The target is UPF0102 protein A3J85_06385 from Desulfobacteraceae.

Target sequence: MPDDRKFLGREGESAALEFLQTHGFKILETNFRTRAAEIDMIAKDHETLCFIEVKTRRSIKKGLPKESVTPSKQHKIILGASFYLKKHRLLESRIRFDVIEVFEKEGRFEFNLIKNAFQAG

Starting nanobody, numbered sequentially along the chain: QVQLQESGGGLVQPGGSLRLSCAASGLTSDIVAMGWFRQAPGKEREFVAMIVWLGNFTDYADSVKGRFTISRDNGKNTVYLQMDSLKPEDTAVYYCAALLVDDDDLDSDDYKTSWGQGTQVTVSS

Co-folded model of the target and the binder:
Amino acid sequence: MPDDRKFLGREGESAALEFLQTHGFKILETNFRTRAAEIDMIAKDHETLCFIEVKTRRSIKKGLPKESVTPSKQHKIILGASFYLKKHRLLESRIRFDVIEVFEKEGRFEFNLIKNAFQAG
Amino acid sequence: QVQLQESGGGLVQPGGSLRLSCAASGLTSDIVAMGWFRQAPGKEREFVAMIVWLGNFTDYADSVKGRFTISRDNGKNTVYLQMDSLKPEDTAVYYCAALLVDDDDLDSDDYKTSWGQGTQVTVSS
């Protein structure tokens, strides 16, 4: 039985994917998994290889303007990216870590793309 | 595979310092991260620190933040753990670990961990 958060997360991720495509991103992979980490989307923004975290929110009721990716989660994403780059022999690539926030409002999704939300070093 | 050689353990007084080293040899091209774990008697092995090759990003267990520093020799696959302000609760066997891409490739298990033999750190009270 699907959890409401899980159901909205899947629709939010699909909507985020379409948003990125209409904004010039070329999607290379979704849900890249290792035992240590999952990367929601891997995409190119022109020549930059982007590792993208999708943050889905059902409401803006919390009063906080945005949620940053925690240091622990940043660590996991960076480790996952290292595996991806090594596995695909892309270590010389220009890379970036992005966050896309997905908000549900009146049956529609709104997006906030935060490019270069954190750095590996 | 990859062989890990630790060094630098020993006996030290509380408040003292030690520097652990771990050198990786063998098929090191698949390493994506190296780090340190520790195991005190009767306890489970616990994470201490890690450095990811990508960007030399570092991460630490809360119990050692501000006291321990992990670093890497970029010309070699050697990592160091500088351990300052040592406490009796830091007493443990410290194990070097390396995370590697697994070319045997099952999608659900993308990496392997290689372990060193361990080095004893004792902080006498």
């Amino acid at each position: 039985m699907p959890d409401d958060r899980k159901f909205l997360g899947r629709e939010g991720e699909s909507a985020a994917l379409e948003f990125l495509q209409t904004h010039g991103f070329k999607i290379l992979e979704t849900n890249f998994r290792t035992r240590a980490a999952e990367i929601d989307m891997i995409a190119k923004d022109h020549e930059t290889l982007c590792f993208i975290e999708v943050k889905t929110r059902r409401s803006i009721k919390k009063g906080l303007p945005k949620e940053s990716v925690t240091p622990s989660k940043q660590h996991k994403i960076i480790l996952g990216a290292s595996f991806y780059l090594k596995k695909h022999r892309l270590l010389e690539s220009r890379i970036r870590f992005d966050v896309i926030e997905v908000f549900e409002k009146e049956g529609r999704f709104e997006f906030n793309l935060i490019k270069n939300a954190f750095q590996a070093g | 595979q990859v062989q890990l050689q630790e060094s630098g353990g020993g006996l030290v007084q509380p408040g003292g310092s030690l520097r652990l080293s771990c050198a990786a040899s063998g098929l090191t091209s698949d390493i994506v991260a190296m780090g340190w774990f520790r195991q005190a008697p009767g306890k489970e092995r616990e994470f201490v620190a890690m450095i990811v090759w990508l960007g030399n990003f570092t991460d630490y267990a809360d119990s050692v933040k501000g006291r321990f520093t992990i670093s890497r020799d970029n010309g070699k696959n050697t990592v160091y753990l500088q351990m300052d302000s040592l406490k009796p609760e830091d007493t443990a066997v410290y194990y070097c670990a390396a995370l590697l891409v697994d070319d045997d490739d099952l999608d659900s298990d993308d990496y392997k961990t290689s372990w060193g033999q361990g080095t004893q750190v004792t902080v006498s009270s």

All structures and outcomes here are computed predictions, and real binding may differ.

## Step 1: M50V

M50V, in the binder's CDR2, ranks lower than the starting design, which remains the reference (the best design so far). M50 only grazes target H75 and L79, yet with valine the nanobody cannot be placed reliably. The shorter, branched side chain may support its neighbours less well, but such light contacts do not explain the drop.

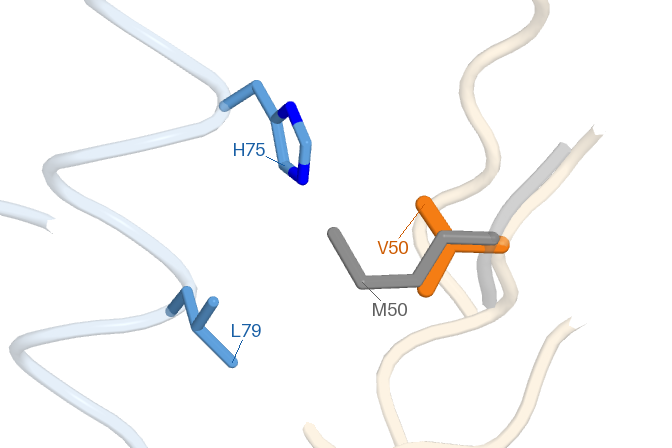
M50V beside target H75 and L79, with the old side chain in gray, the new one in orange and target residues in blue. These views use one predicted model apiece and draw its polar contacts as dashes; some don't hold up in repeat predictions, and the text doesn't count them.

## Step 2: G55A

G55A in CDR2 leaves the ranking about the same and is not kept. Glycine skims target A120 and G121, while the added methyl rests against A120. Elsewhere, binder D103 gains salt bridges to target K86 and R89, but binder V32 and L54 lose contact with target S82, and L54 also with A81. The gains and losses may cancel.

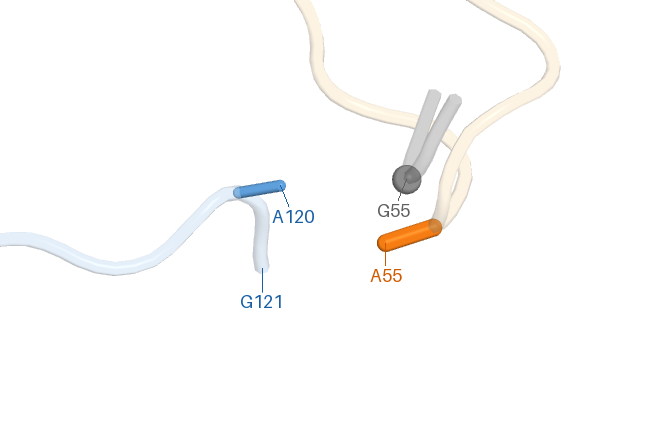
G55A with target A120 and G121.

## Step 3: L54I/G55Y/L99W

L54I/G55Y/L99W, spanning CDR2 and CDR3, ranks far lower. In the reference, binder L54 nestles among target I78, A81, S82, L85 and I95, and binder L99 lies against target L79. The variant has no dependable pose. A reshaped side chain at 54 and two bulky new aromatics could crowd the interface, though no single mutation can be blamed.

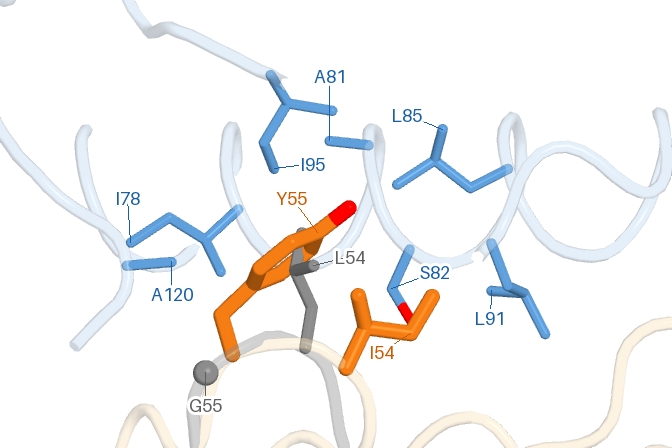
L54I and G55Y laid onto the reference pose, with target I78, A81, S82, L85, L91, I95 and A120.

## Step 4: L54G/L100H/D110N

With L54G/L100H/D110N, the design ranks far below the reference, and its placement becomes uncertain. Glycine removes the side chain that fills the mostly nonpolar patch around target I78 and L85. In CDR3, the original L100 brushes target F83 and D110 contacts target T34. Losing L54 is a plausible cause, but this step does not isolate it.

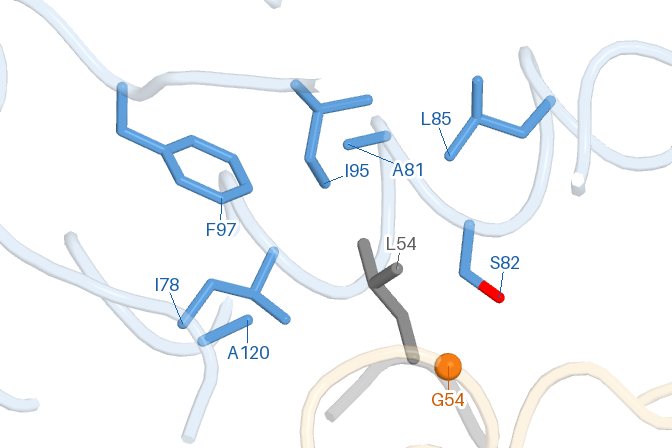
L54G laid onto the reference pose, with target I78, A81, S82, L85, I95, F97 and A120.

## Step 5: V32D

The CDR1 mutation V32D ranks far lower. Valine sits against S82, F83 and K86 on a target helix, and aspartate yields no convincing complex. Although K86 offers an opposite charge, the cost of burying a carboxylate beside F83 probably outweighs it.

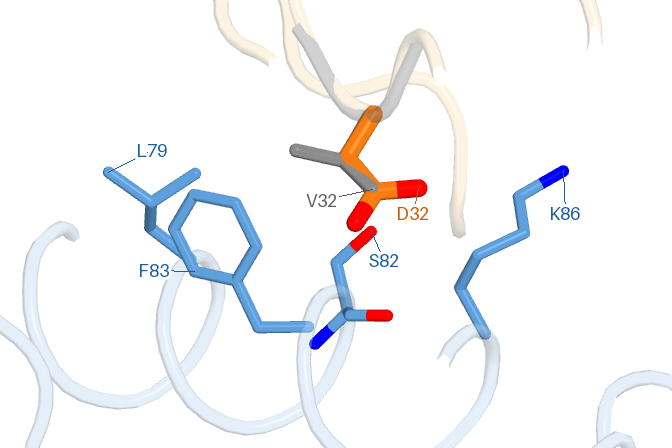
V32D laid onto the reference pose, with target L79, S82, F83 and K86.

## Step 6: V32H

V32H also ranks far lower. Valine's fit against target S82, F83 and K86 again gives way to an unreliable pose. Histidine is larger and usually neutral, so negative charge cannot account for both results. The site seems to prefer a compact, nonpolar side chain.

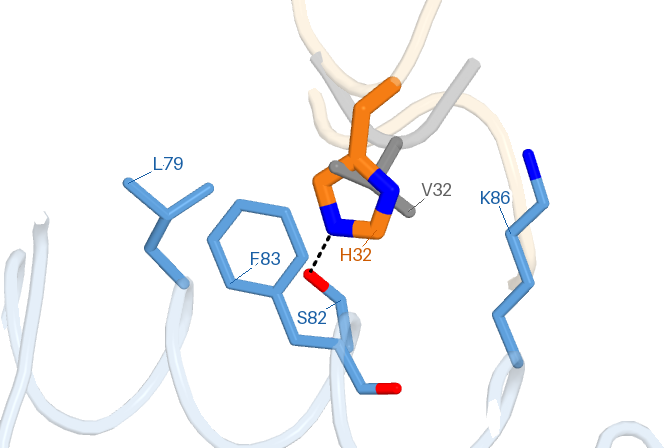
V32H with target L79, S82, F83 and K86.

## Step 7: V32Q/G55Y/Y111M

Combining V32Q/G55Y/Y111M sends the design far lower in the ranking. The mutations put a polar group at binder position 32, add bulk near target A120, and remove a CDR3 ring that touches target R35, A36 and F83. No trustworthy pose emerges. Steps 5 and 6 make V32Q a suspect, without proving it responsible.

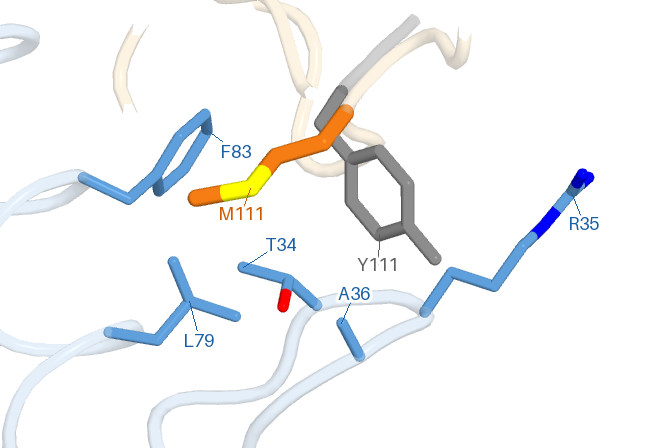
Y111M from the triple mutant, with target T34, R35, A36, L79 and F83.

## Step 8: G55S

G55S ranks far lower. Glycine makes only glancing contact with target A120 and G121, yet serine leaves the pose unresolved. Since alanine is tolerated, glycine itself is not essential. The hydroxyl may be poorly accommodated, but the contacts do not explain so large an effect.

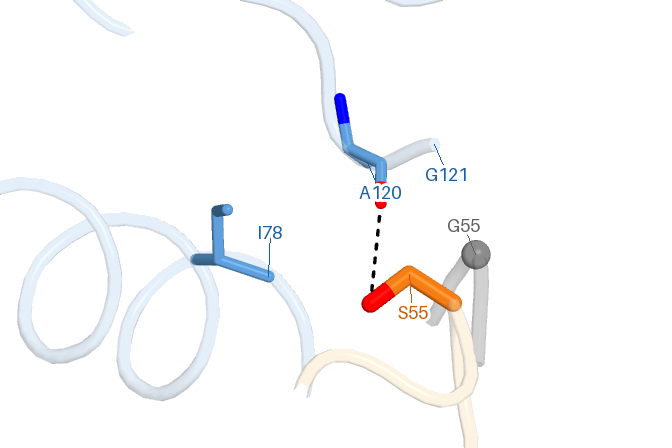
G55S with target I78, A120 and G121.

## Step 9: V101D

In CDR3, V101D ranks far below the reference. Valine leans on target F83 and K86, whereas the aspartate variant cannot be positioned with confidence. As at binder position 32, the aromatic ring and the lysine's hydrocarbon stem appear to suit a nonpolar partner better than a short acid.

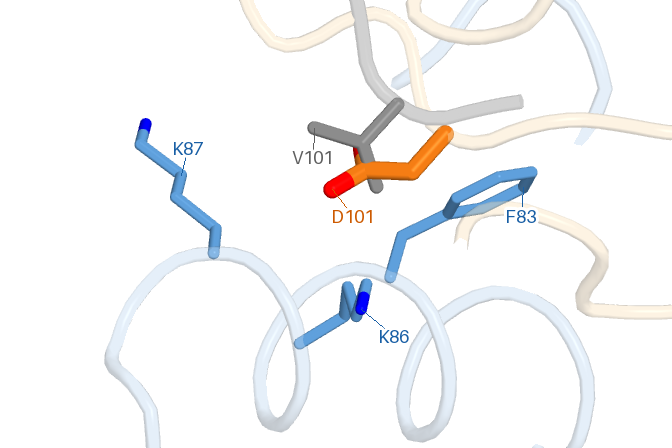
V101D with target F83, K86 and K87.

## Step 10: Y111M

On its own, Y111M ranks higher and becomes the reference. Tyrosine contacts target R35, A36 and F83. Methionine keeps F83, reaches T34 and L79, and forms a backbone hydrogen bond to R35, although binder V32 loses its contact with F83. A flexible chain may fit between the target's loop and helix better than a rigid ring. The drop in step 7 therefore probably involves the accompanying mutations.

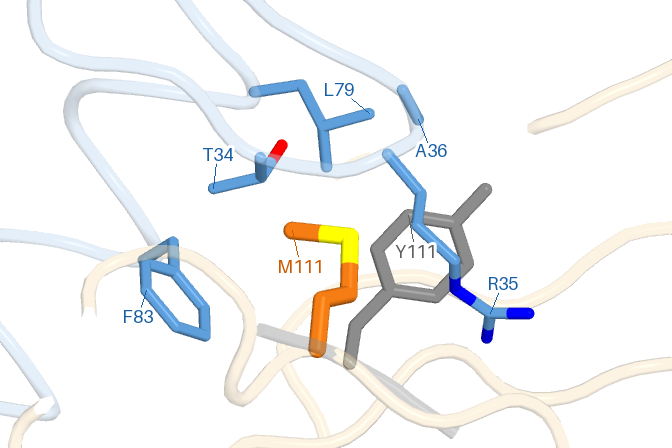
Y111M with target T34, R35, A36, L79 and F83.

## Step 11: F57S/L99Y/L100E

Adding F57S/L99Y/L100E moves the design higher, and all three are carried forward with Y111M. In CDR2, S57 retains phenylalanine's contact with target I78 but not its packing against H75. In CDR3, Y99 trades leucine's contact with target L79 for a light touch on A36, and position 100 still only brushes target F83. Binder V32 regains F83. These contacts do not clearly explain the gain, and the credit cannot be divided among the mutations.

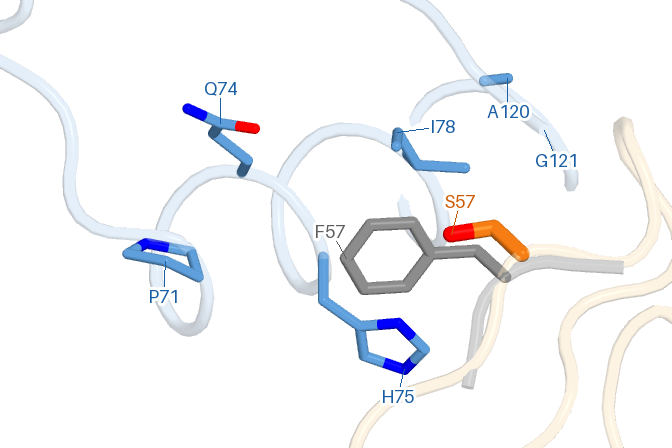
F57S with target P71, Q74, H75, I78, A120 and G121.

## Step 12: M111E

M111E ranks about level with the reference, so methionine stays. Glutamate keeps target T34 and F83, gives up L79, and lies against R35 while hydrogen bonding to its backbone. Binder D110 loses its own bond to that backbone and takes over the salt bridge to target K87 from binder D109, while binder S108 loses its bond to K87. Position 111 may depend more on a flexible shape than on being hydrophobic.

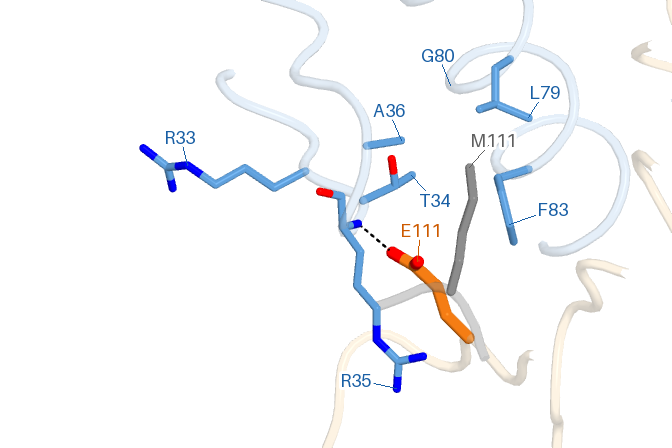
M111E with target R33, T34, R35, A36, L79, G80 and F83.

## Step 13: D109E

The ranking hardly moves with D109E in CDR3, and the mutation is not kept. Aspartate touches target F32 and forms a salt bridge with K87, but sits near the target's negatively charged E29. Glutamate has only faint contacts, so it may shed attraction and repulsion together. Meanwhile, binder D110 gains target T34 and binder V32 loses target F83.

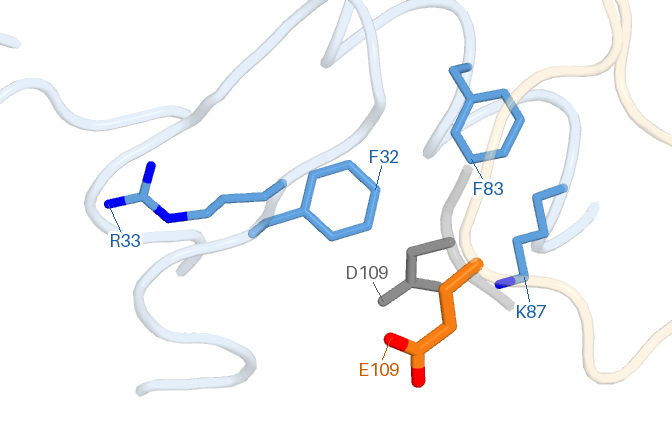
D109E with target F32, R33, F83 and K87.

## Step 14: T113I

T113I in CDR3 ranks higher and joins the reference. Threonine scarcely reaches target R35, whereas isoleucine settles against it, and binder D110 gains contact with target T34. Arginine has a hydrocarbon stem beneath its charged tip, which the larger nonpolar side chain plausibly covers better.

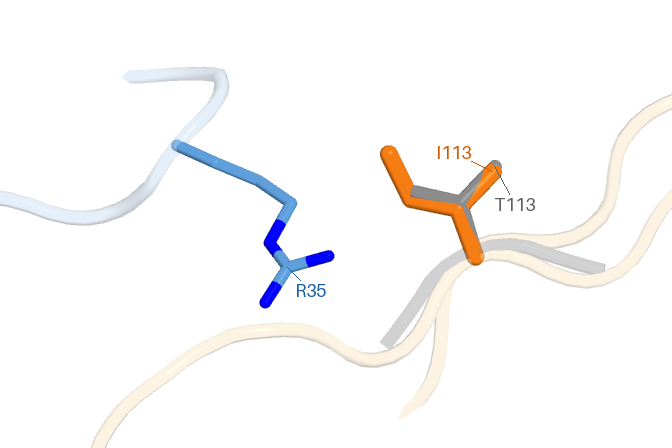
T113I with target R35.

## Step 15: D30M/T58Y/D59S

D30M/T58Y/D59S ranks lower, leaving the reference unchanged. In CDR1, M30 makes fuller contact with target K86 than aspartate does. In CDR2, position 58 still grazes target H75 and position 59 still rests on it. However, binder S57 loses a hydrogen bond it makes to H75 in the current reference, and binder D110 loses target T34. These indirect losses may outweigh the new contact, though their source is not isolated.

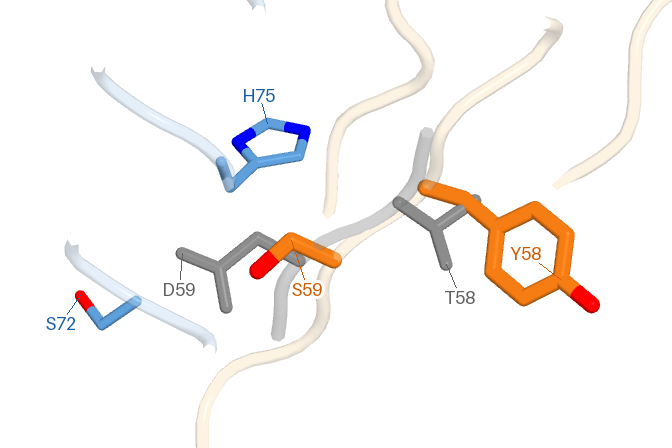
D59S and T58Y with target S72 and H75.

## Final design and what the predictions favor

The best design comes from step 14. It carries F57S/L99Y/L100E/Y111M/T113I, ranks far higher than the start, and has a confidently predicted interface.

Final sequence: QVQLQESGGGLVQPGGSLRLSCAASGLTSDIVAMGWFRQAPGKEREFVAMIVWLGNSTDYADSVKGRFTISRDNGKNTVYLQMDSLKPEDTAVYYCAAYEVDDDDLDSDDMKISWGQGTQVTVSS

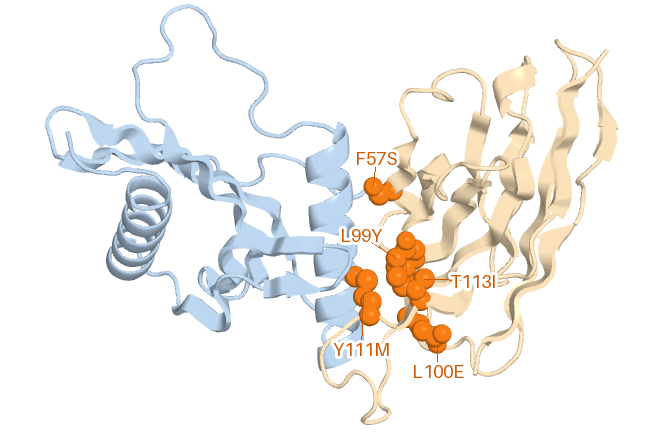
The final complex, with the target in pale blue, the binder in pale orange and side chains that differ from the start as orange spheres.

The predictions favor nonpolar coverage of the target helix running through H75 to K87. Binder V32 and V101 supply compact hydrophobic side chains against target F83 and K86. Binder L54 fills the patch around target I78, L85 and I95, although it is only mutated in combinations. Binder M50 and V52 contact target H75, with methionine preferred to valine at 50.

At the target's T34 and R35, the predictions favor a flexible chain at binder position 111, where methionine outranks tyrosine and glutamate does about as well as methionine. Isoleucine is preferred to threonine at 113. Polar contacts complete the modelled interface: binder S57 hydrogen bonds to target H75, and binder D109 and D110 form salt bridges with target K87 and R35, respectively. Binder S57, Y99 and E100 are supported only as a set.

For predicted binding, the substitutions to avoid are aspartate or histidine at binder position 32, aspartate at 101, and serine at 55, where glycine or alanine fits. Combinations that replace L54 or place tyrosine at 55 are also disfavored.